Tuning an antibody against a bacterial ferredoxin

The target is a bacterial (2Fe-2S) ferredoxin domain-containing protein. The site is a mostly helical surface rich in charged side chains, and the binder is an antibody Fv.

Target sequence: MTNDELKQIAESVGIPKAQRHIFLCCDESKAKCCSPETSREAWEYLKARLDELGLVGAGAILRSKSFCLRICAGGPIAVVYPEGAWYHSCTPPVLERIIQEHLRHGTLVREFLFAVRPLQPQPPEDACEIGGSKPPEGFTEPIK

Starting antibody: VH: EVQLLESGGGLVQPGGSLRLSCAASGFTFNFDSMNWVRQAPGKGLEWVSSINLGSGNTYYADSVKGRFTISRDNSKNTLYLQMNSLRAEDTAVYYCAGGYSDSILAVWGQGTTVTVSS VL: DIQMTQSPSSLSASVGDRVTITCRSSQRISKLLNWYQQKPGKAPKLLIFVASFLRSGVPSRFRGSGSETDFTLTISGLQPEDSATYYCQQAYDNPFTFGGGTKVEIK

The two are predicted to dock like this:
Amino acid sequence: MTNDELKQIAESVGIPKAQRHIFLCCDESKAKCCSPETSREAWEYLKARLDELGLVGAGAILRSKSFCLRICAGGPIAVVYPEGAWYHSCTPPVLERIIQEHLRHGTLVREFLFAVRPLQPQPPEDACEIGGSKPPEGFTEPIK
Amino acid sequence: EVQLLESGGGLVQPGGSLRLSCAASGFTFNFDSMNWVRQAPGKGLEWVSSINLGSGNTYYADSVKGRFTISRDNSKNTLYLQMNSLRAEDTAVYYCAGGYSDSILAVWGQGTTVTVSS
Amino acid sequence: DIQMTQSPSSLSASVGDRVTITCRSSQRISKLLNWYQQKPGKAPKLLIFVASFLRSGVPSRFRGSGSETDFTLTISGLQPEDSATYYCQQAYDNPFTFGGGTKVEIK
């Protein structure tokens, strides 16, 4: 498998046009956040619905099922990037709201939102000097 | 949008062989599985075989196990069903079907007819 | 294999009627059940997935319900174009088996 072949696959699944990526906890073997059946229903709904709405591939939404997302209650648990929005109780009705409001339109579904953390690295120590100011001392250590 | 078109059906004698093809237009890499489903004249739908497009795992109905082989040619975006040792009860319309879930058949072809008769 | 039993095998009803088709599985399958409509000479088409969710473009007179072992498809206000055979399919485990079908005819 060559890099060019992988790039063609990435284009066909919509990676270059992706605007949001939803990860859904669907661990059928270690169901800590909810029952395996509930997770499976949610995952099957999400896949079918995104396909039906034309959001997969050219429609700019990526979806992945995940093993445990480390939130061991209140499932199914989902997280959507780039916003870093974490949702609880992601049954099909909740997923439909996430699809229509957040995935399509960028509006967070606050009723089921329990955390928001966009993944942004801390700037390197020197990066803050580019704008002519420095961060407060003591908190510029790199994450290890 | 993915469209599916079966071909390769025809009349064959018992004990004979036939190879069905399902050409996919559009991109099926997003499909979780591809399936063959058949329907005997005047009868209901019967699942025949599936292939998981990620793992490559294949599954067969007991009625065809050992006689039929499902396969895929990624370079031609084509699904195949090799049918050997055909019997009269294999007479049916054969559909290919699939979708973005391995268990939800969202896209179906129009079918190809296989007749097994002396 | 999970056996799917549909009833009735056929029914005849008038335009405007409410019809109910049942599907029973030989084991618990959560809500992982699909419904398909097939008109004569045509390929089946998906109507309902995960027991109760309508595919886009399916009229709201179609409703799916049920869980575990007992499922229903209800058509409220039957229309002439609903004359077809309806199949359930369990989506729980391979092989994803179909019910025997229910033929709906318009009187």

All structures and outcomes here come from computation, not experiment. Numbering is sequential along each chain, and antibody residues are marked heavy or light. Each design is compared with the parent sequence, the best so far, and its mutations carry forward only if it does better.

Design 1. Heavy S101 in CDR-H3 hydrogen bonds to target E44, and light A91 in CDR-L3 makes a backbone hydrogen bond with target R40. For predicted binding, is heavy S101H plus light A91H an improvement or a regression? Result: A large regression. No reliable pose emerges. Histidine may crowd these small positions, though either mutation could be responsible.

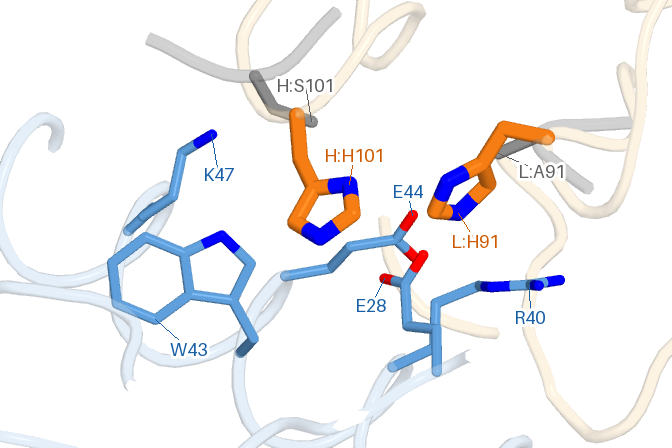
Heavy S101H and light A91H near target R40 and E44, with old side chains gray, new ones orange and target residues blue. Only one of the repeated predictions is pictured each time, with dashes for its possible hydrogen bonds; a bond that most other predictions lack is treated as absent in the text.

Design 2. Light F53 in CDR-L2 rests against target Y45 and P92. If light F53D were made, would binding suffer? Result: Yes, predicted binding suffers badly. The antibody has no dependable placement, probably because a small, charged aspartate cannot replace ring-against-ring packing.

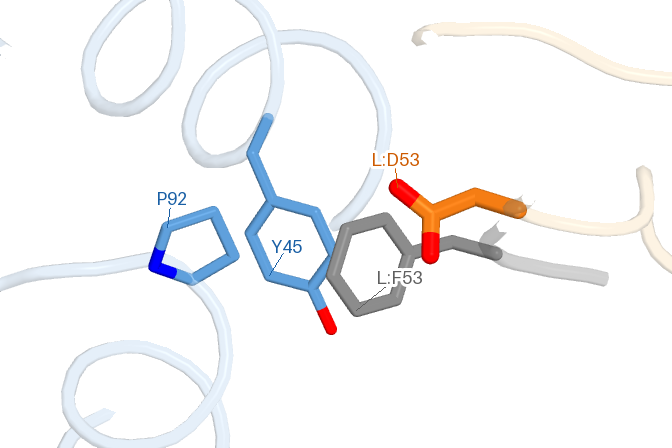
Light F53D beside target Y45 and P92.

Design 3. Heavy S103 in CDR-H3 grazes target E44, while light S56 in CDR-L2 meets target E52 through packing and a backbone hydrogen bond. Does heavy S103P with light S56A help or hurt? Result: It hurts predicted binding severely. The pose becomes uncertain. Proline may distort the heavy loop, but its effect cannot be separated from the alanine's.

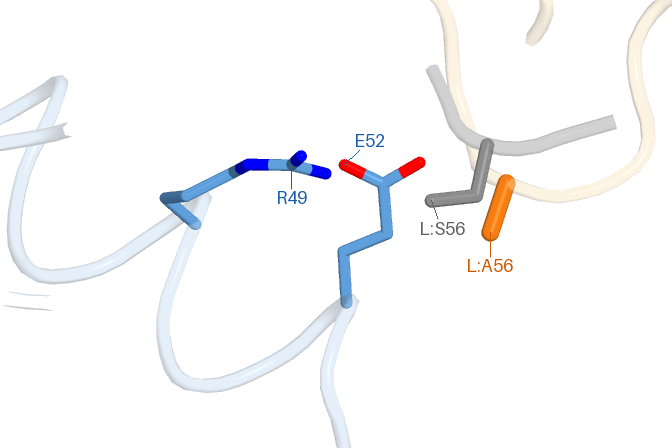
Light S56A with target R49 and E52.

Design 4. Heavy D102 and A106, both in CDR-H3, make no consistent target contact. Is heavy D102Y plus A106N an improvement or a regression? Result: A large predicted regression. No convincing complex forms, and the original contacts do not explain why.

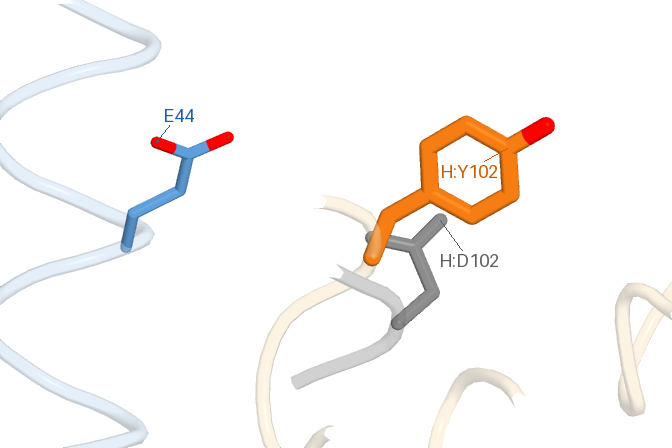
Heavy D102Y near target E44.

Design 5. Light L32 in CDR-L1 lies against target R40 and E41, and light S56 contacts target E52. Would binding suffer with light L32V and S56P? Result: Yes, the modelled loss is large. The new contacts are unclear. Valine may reach too little of the helix, proline may strain its loop, or both.

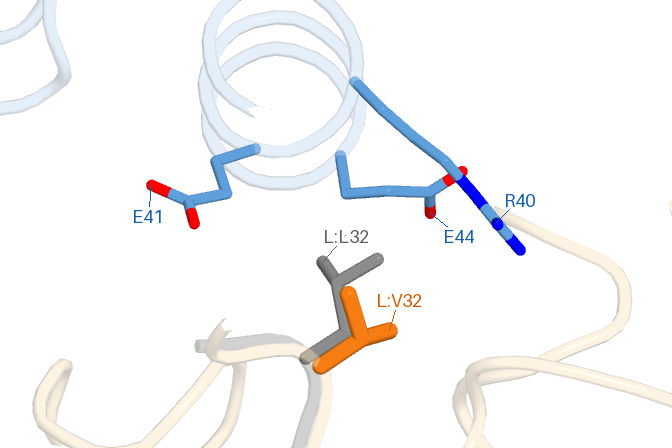
Light L32V, laid onto the earlier design's pose, with target R40, E41 and E44.

Design 6. Light L32P alone replaces the leucine touching target R40 and E41. Does it help or hurt? Result: It hurts predicted binding greatly. There is no trustworthy pose. Proline likely sacrifices packing while constraining the CDR-L1 backbone.

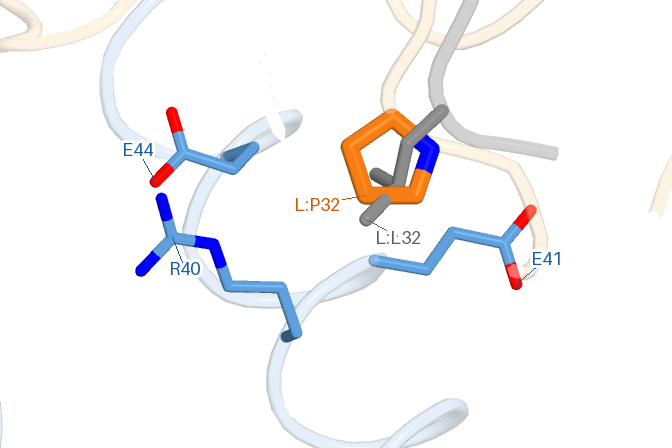
Light L32P beside target R40, E41 and E44.

Design 7. Light F49, a framework residue, sits against target Y45 and A48. Is light F49W a step forward or back? Result: A long step back in predicted binding. The placement is unresolved, perhaps because tryptophan's double ring is too bulky here.

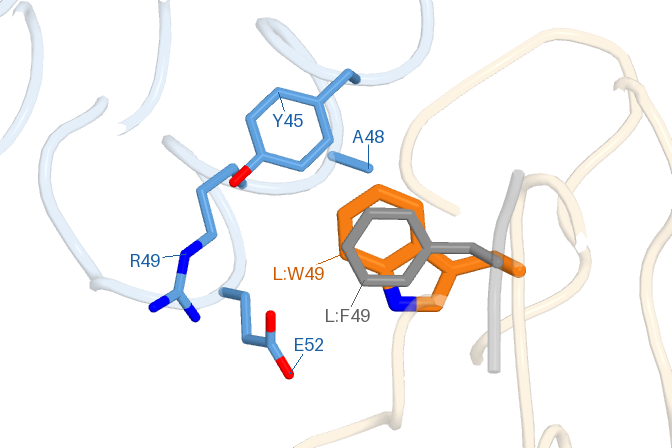
Light F49W among target Y45, A48, R49 and E52.

Design 8. Light L32D puts an acid where leucine meets target R40 and E41. Would binding suffer? Result: Yes, computed binding falls sharply. No clear pose remains. Although aspartate could pair with arginine, it offers less packing surface and may be repelled by target E41 and E44.

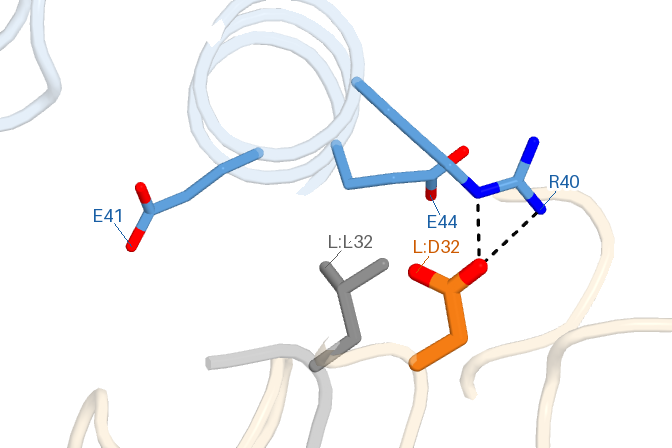
Light L32D with target R40, E41 and E44.

Design 9. Light F49M swaps the ring against target Y45 and A48 for a flexible hydrophobic chain. Does it help or hurt? Result: It hurts predicted binding, though less than tryptophan does. The pose is again uncertain. Together, the two substitutions suggest that phenylalanine's size and shape matter.

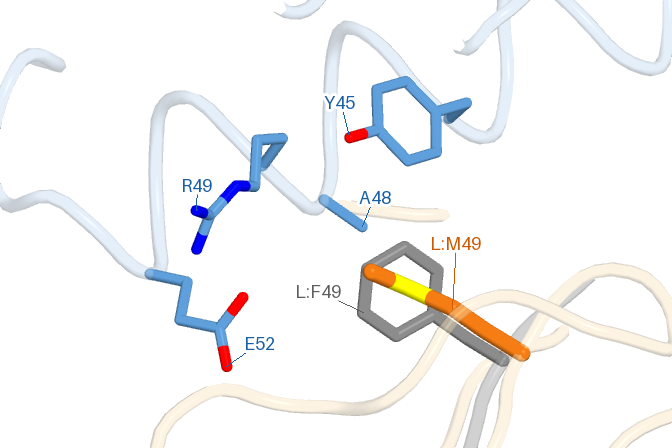
Light F49M near target Y45, A48, R49 and E52.

Design 10. Light Y92 in CDR-L3 makes a backbone hydrogen bond with target R40. Is light Y92P an improvement or a regression? Result: A steep predicted regression. The antibody cannot be placed reliably. Backbone bonds depend on loop shape, which proline may alter.

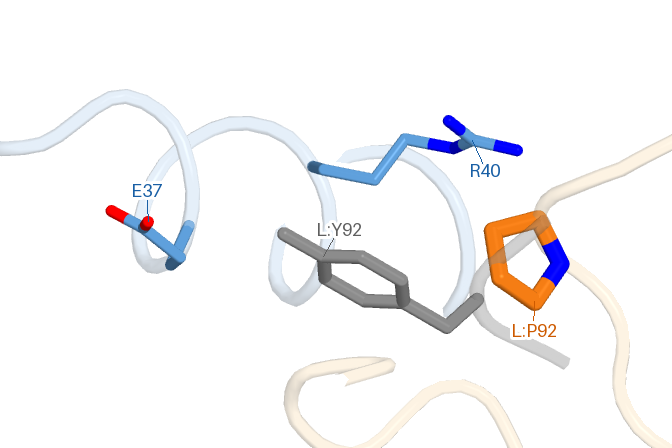
Light Y92P beside target E37 and R40.

Design 11. Heavy N30 in CDR-H1 brushes target V56 and R63, while heavy A106 has no steady partner. Would binding suffer with heavy N30A and A106V? Result: No, it is predicted to hold steady, and the parent sequence stays. Heavy A30 grazes target V13, heavy V106 skims target D51, and heavy Y100 gains packing against target V56. These contacts seem too marginal to matter.

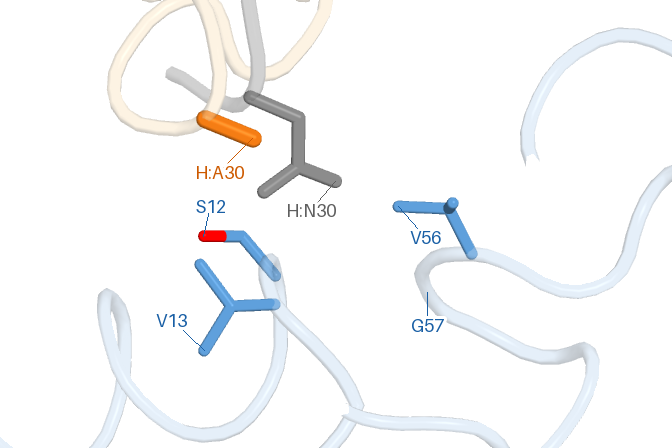
Heavy N30A with target S12, V13, V56 and G57.

Design 12. Light F53R replaces the ring on target Y45 and P92 with a positive side chain. Does it help or hurt? Result: It hurts modelled binding badly. No credible pose appears. With both charges failing here, the likely problem is lost aromatic packing.

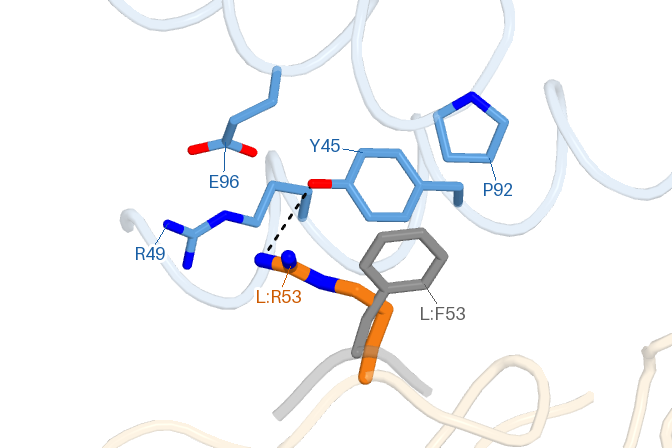
Light F53R near target Y45, R49, P92 and E96.

Design 13. Heavy Y100 in CDR-H3 leans on target D51. Is heavy Y100F an improvement or a regression? Result: A predicted improvement, and it becomes the parent sequence. Heavy F100 lies across target K47, A48 and D51. Removing the hydroxyl may let the ring settle against the alanine and the lysine's nonpolar stem.

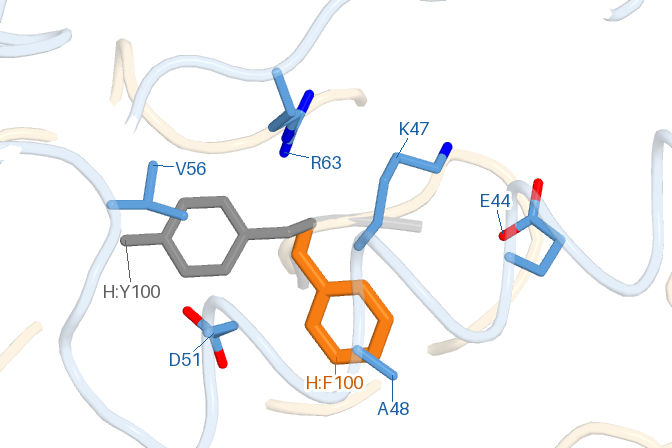
Heavy Y100F among target K47, A48, D51 and V56.

Design 14. Light F53Y adds a hydroxyl to the ring touching target Y45 and P92. Would binding suffer? Result: No, expected binding is about the same, so the mutation is not kept. Tyrosine retains both partners, supporting the idea that the ring is what counts.

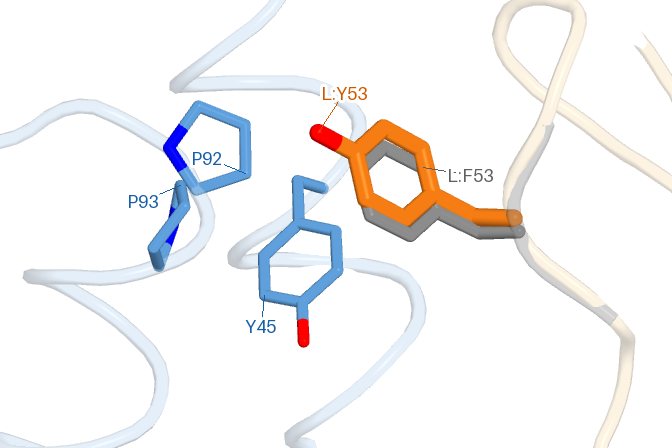
Light F53Y beside target Y45, P92 and P93.

Design 15. Heavy F100 covers target K47, A48 and D51. Does heavy F100L help or hurt? Result: It hurts predicted binding, so phenylalanine stays. Leucine touches target D51 and V56 and makes a backbone hydrogen bond with target R63. Elsewhere, light S56 gains a hydrogen bond to target R49, and heavy F29 loses its packing against target I9. The gains apparently cannot replace a flat ring over target K47 and A48.

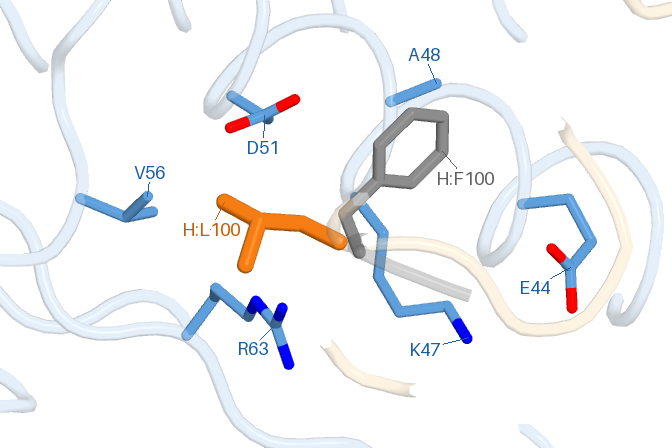
Heavy F100L with target K47, A48, D51, V56 and R63.

Design 16. Heavy N30 skims target S12, V13, V56, G57 and R63, while light K31 in CDR-L1 meets target E41 through packing and a backbone hydrogen bond. Is heavy N30Y plus light K31D an improvement or a regression? Result: A large computed regression. The pose is unreliable. Repulsion between light D31 and target E41 is plausible, but the bulky tyrosine could also contribute.

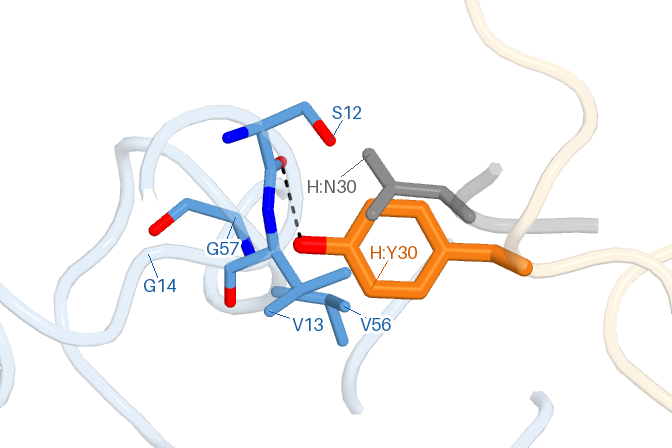
Heavy N30Y near target S12, V13, V56 and G57.

Design 17. In the parent sequence, heavy D102 sits near the like-charged target E44, and light L32 touches target R40 and E41. Would binding suffer with heavy D102E and light L32F? Result: No, predicted binding improves greatly, and both mutations are kept. Light F32 rests on target E37 and R40, while heavy E102 has no steady contact. Light K31 trades packing for a salt bridge with target E41, light V50 gains packing against target E44, and light F53 reaches target E41. Light S30 loses its hydrogen bond to target E41, and heavy F29 its contact with target I9. Broader packing and eased repulsion may both help, but neither mutation is tested alone.

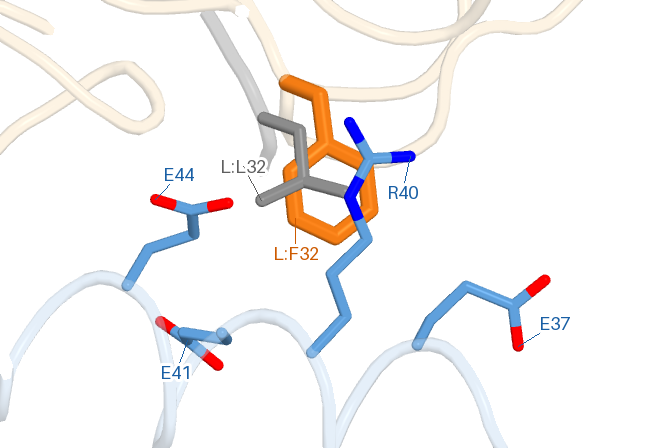
Light L32F beside target E37, R40, E41 and E44.

The best design overall is design 17, which carries heavy Y100F, heavy D102E and light L32F. Its interface is confidently modelled, and it is predicted to bind far better than the start.

Final antibody: VH: EVQLLESGGGLVQPGGSLRLSCAASGFTFNFDSMNWVRQAPGKGLEWVSSINLGSGNTYYADSVKGRFTISRDNSKNTLYLQMNSLRAEDTAVYYCAGGFSESILAVWGQGTTVTVSS VL: DIQMTQSPSSLSASVGDRVTITCRSSQRISKFLNWYQQKPGKAPKLLIFVASFLRSGVPSRFRGSGSETDFTLTISGLQPEDSATYYCQQAYDNPFTFGGGTKVEIK

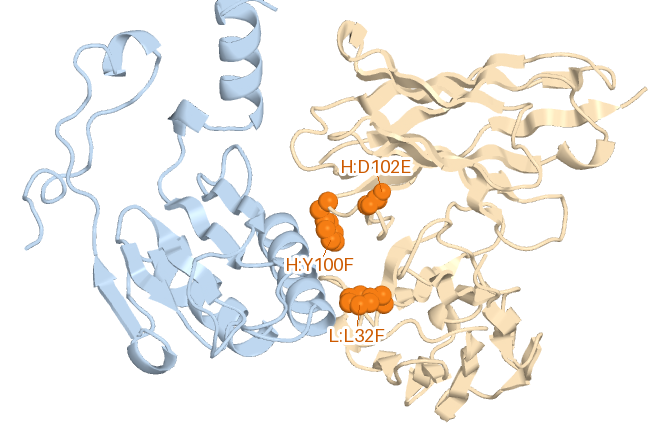
The whole final complex, with the target pale blue, the antibody pale orange and side chains that differ from the start as orange spheres.

What does this target want? The predictions favor aromatic rings against its helices: phenylalanine at heavy 100 over target K47, A48 and D51, phenylalanine at light 49 against target A48, and phenylalanine or tyrosine at light 53 on target Y45 and P92. They also favor phenylalanine at light 32, at least alongside heavy E102.

Polar contacts surround those rings in the final model. Salt bridges join heavy D32 to target K47, light K31 to target E41, and light R55 to target D51 and E52. Heavy S101 hydrogen bonds to target E44, while backbone bonds link light A91 and Y92 to target R40 and light S56 to target E52.

The predictions disfavor charge at light 53, aspartate at light 32, tryptophan or methionine at light 49, and leucine at heavy 100. Every design that adds a proline to a contacting loop also fares far worse, though only light L32P and Y92P isolate that effect.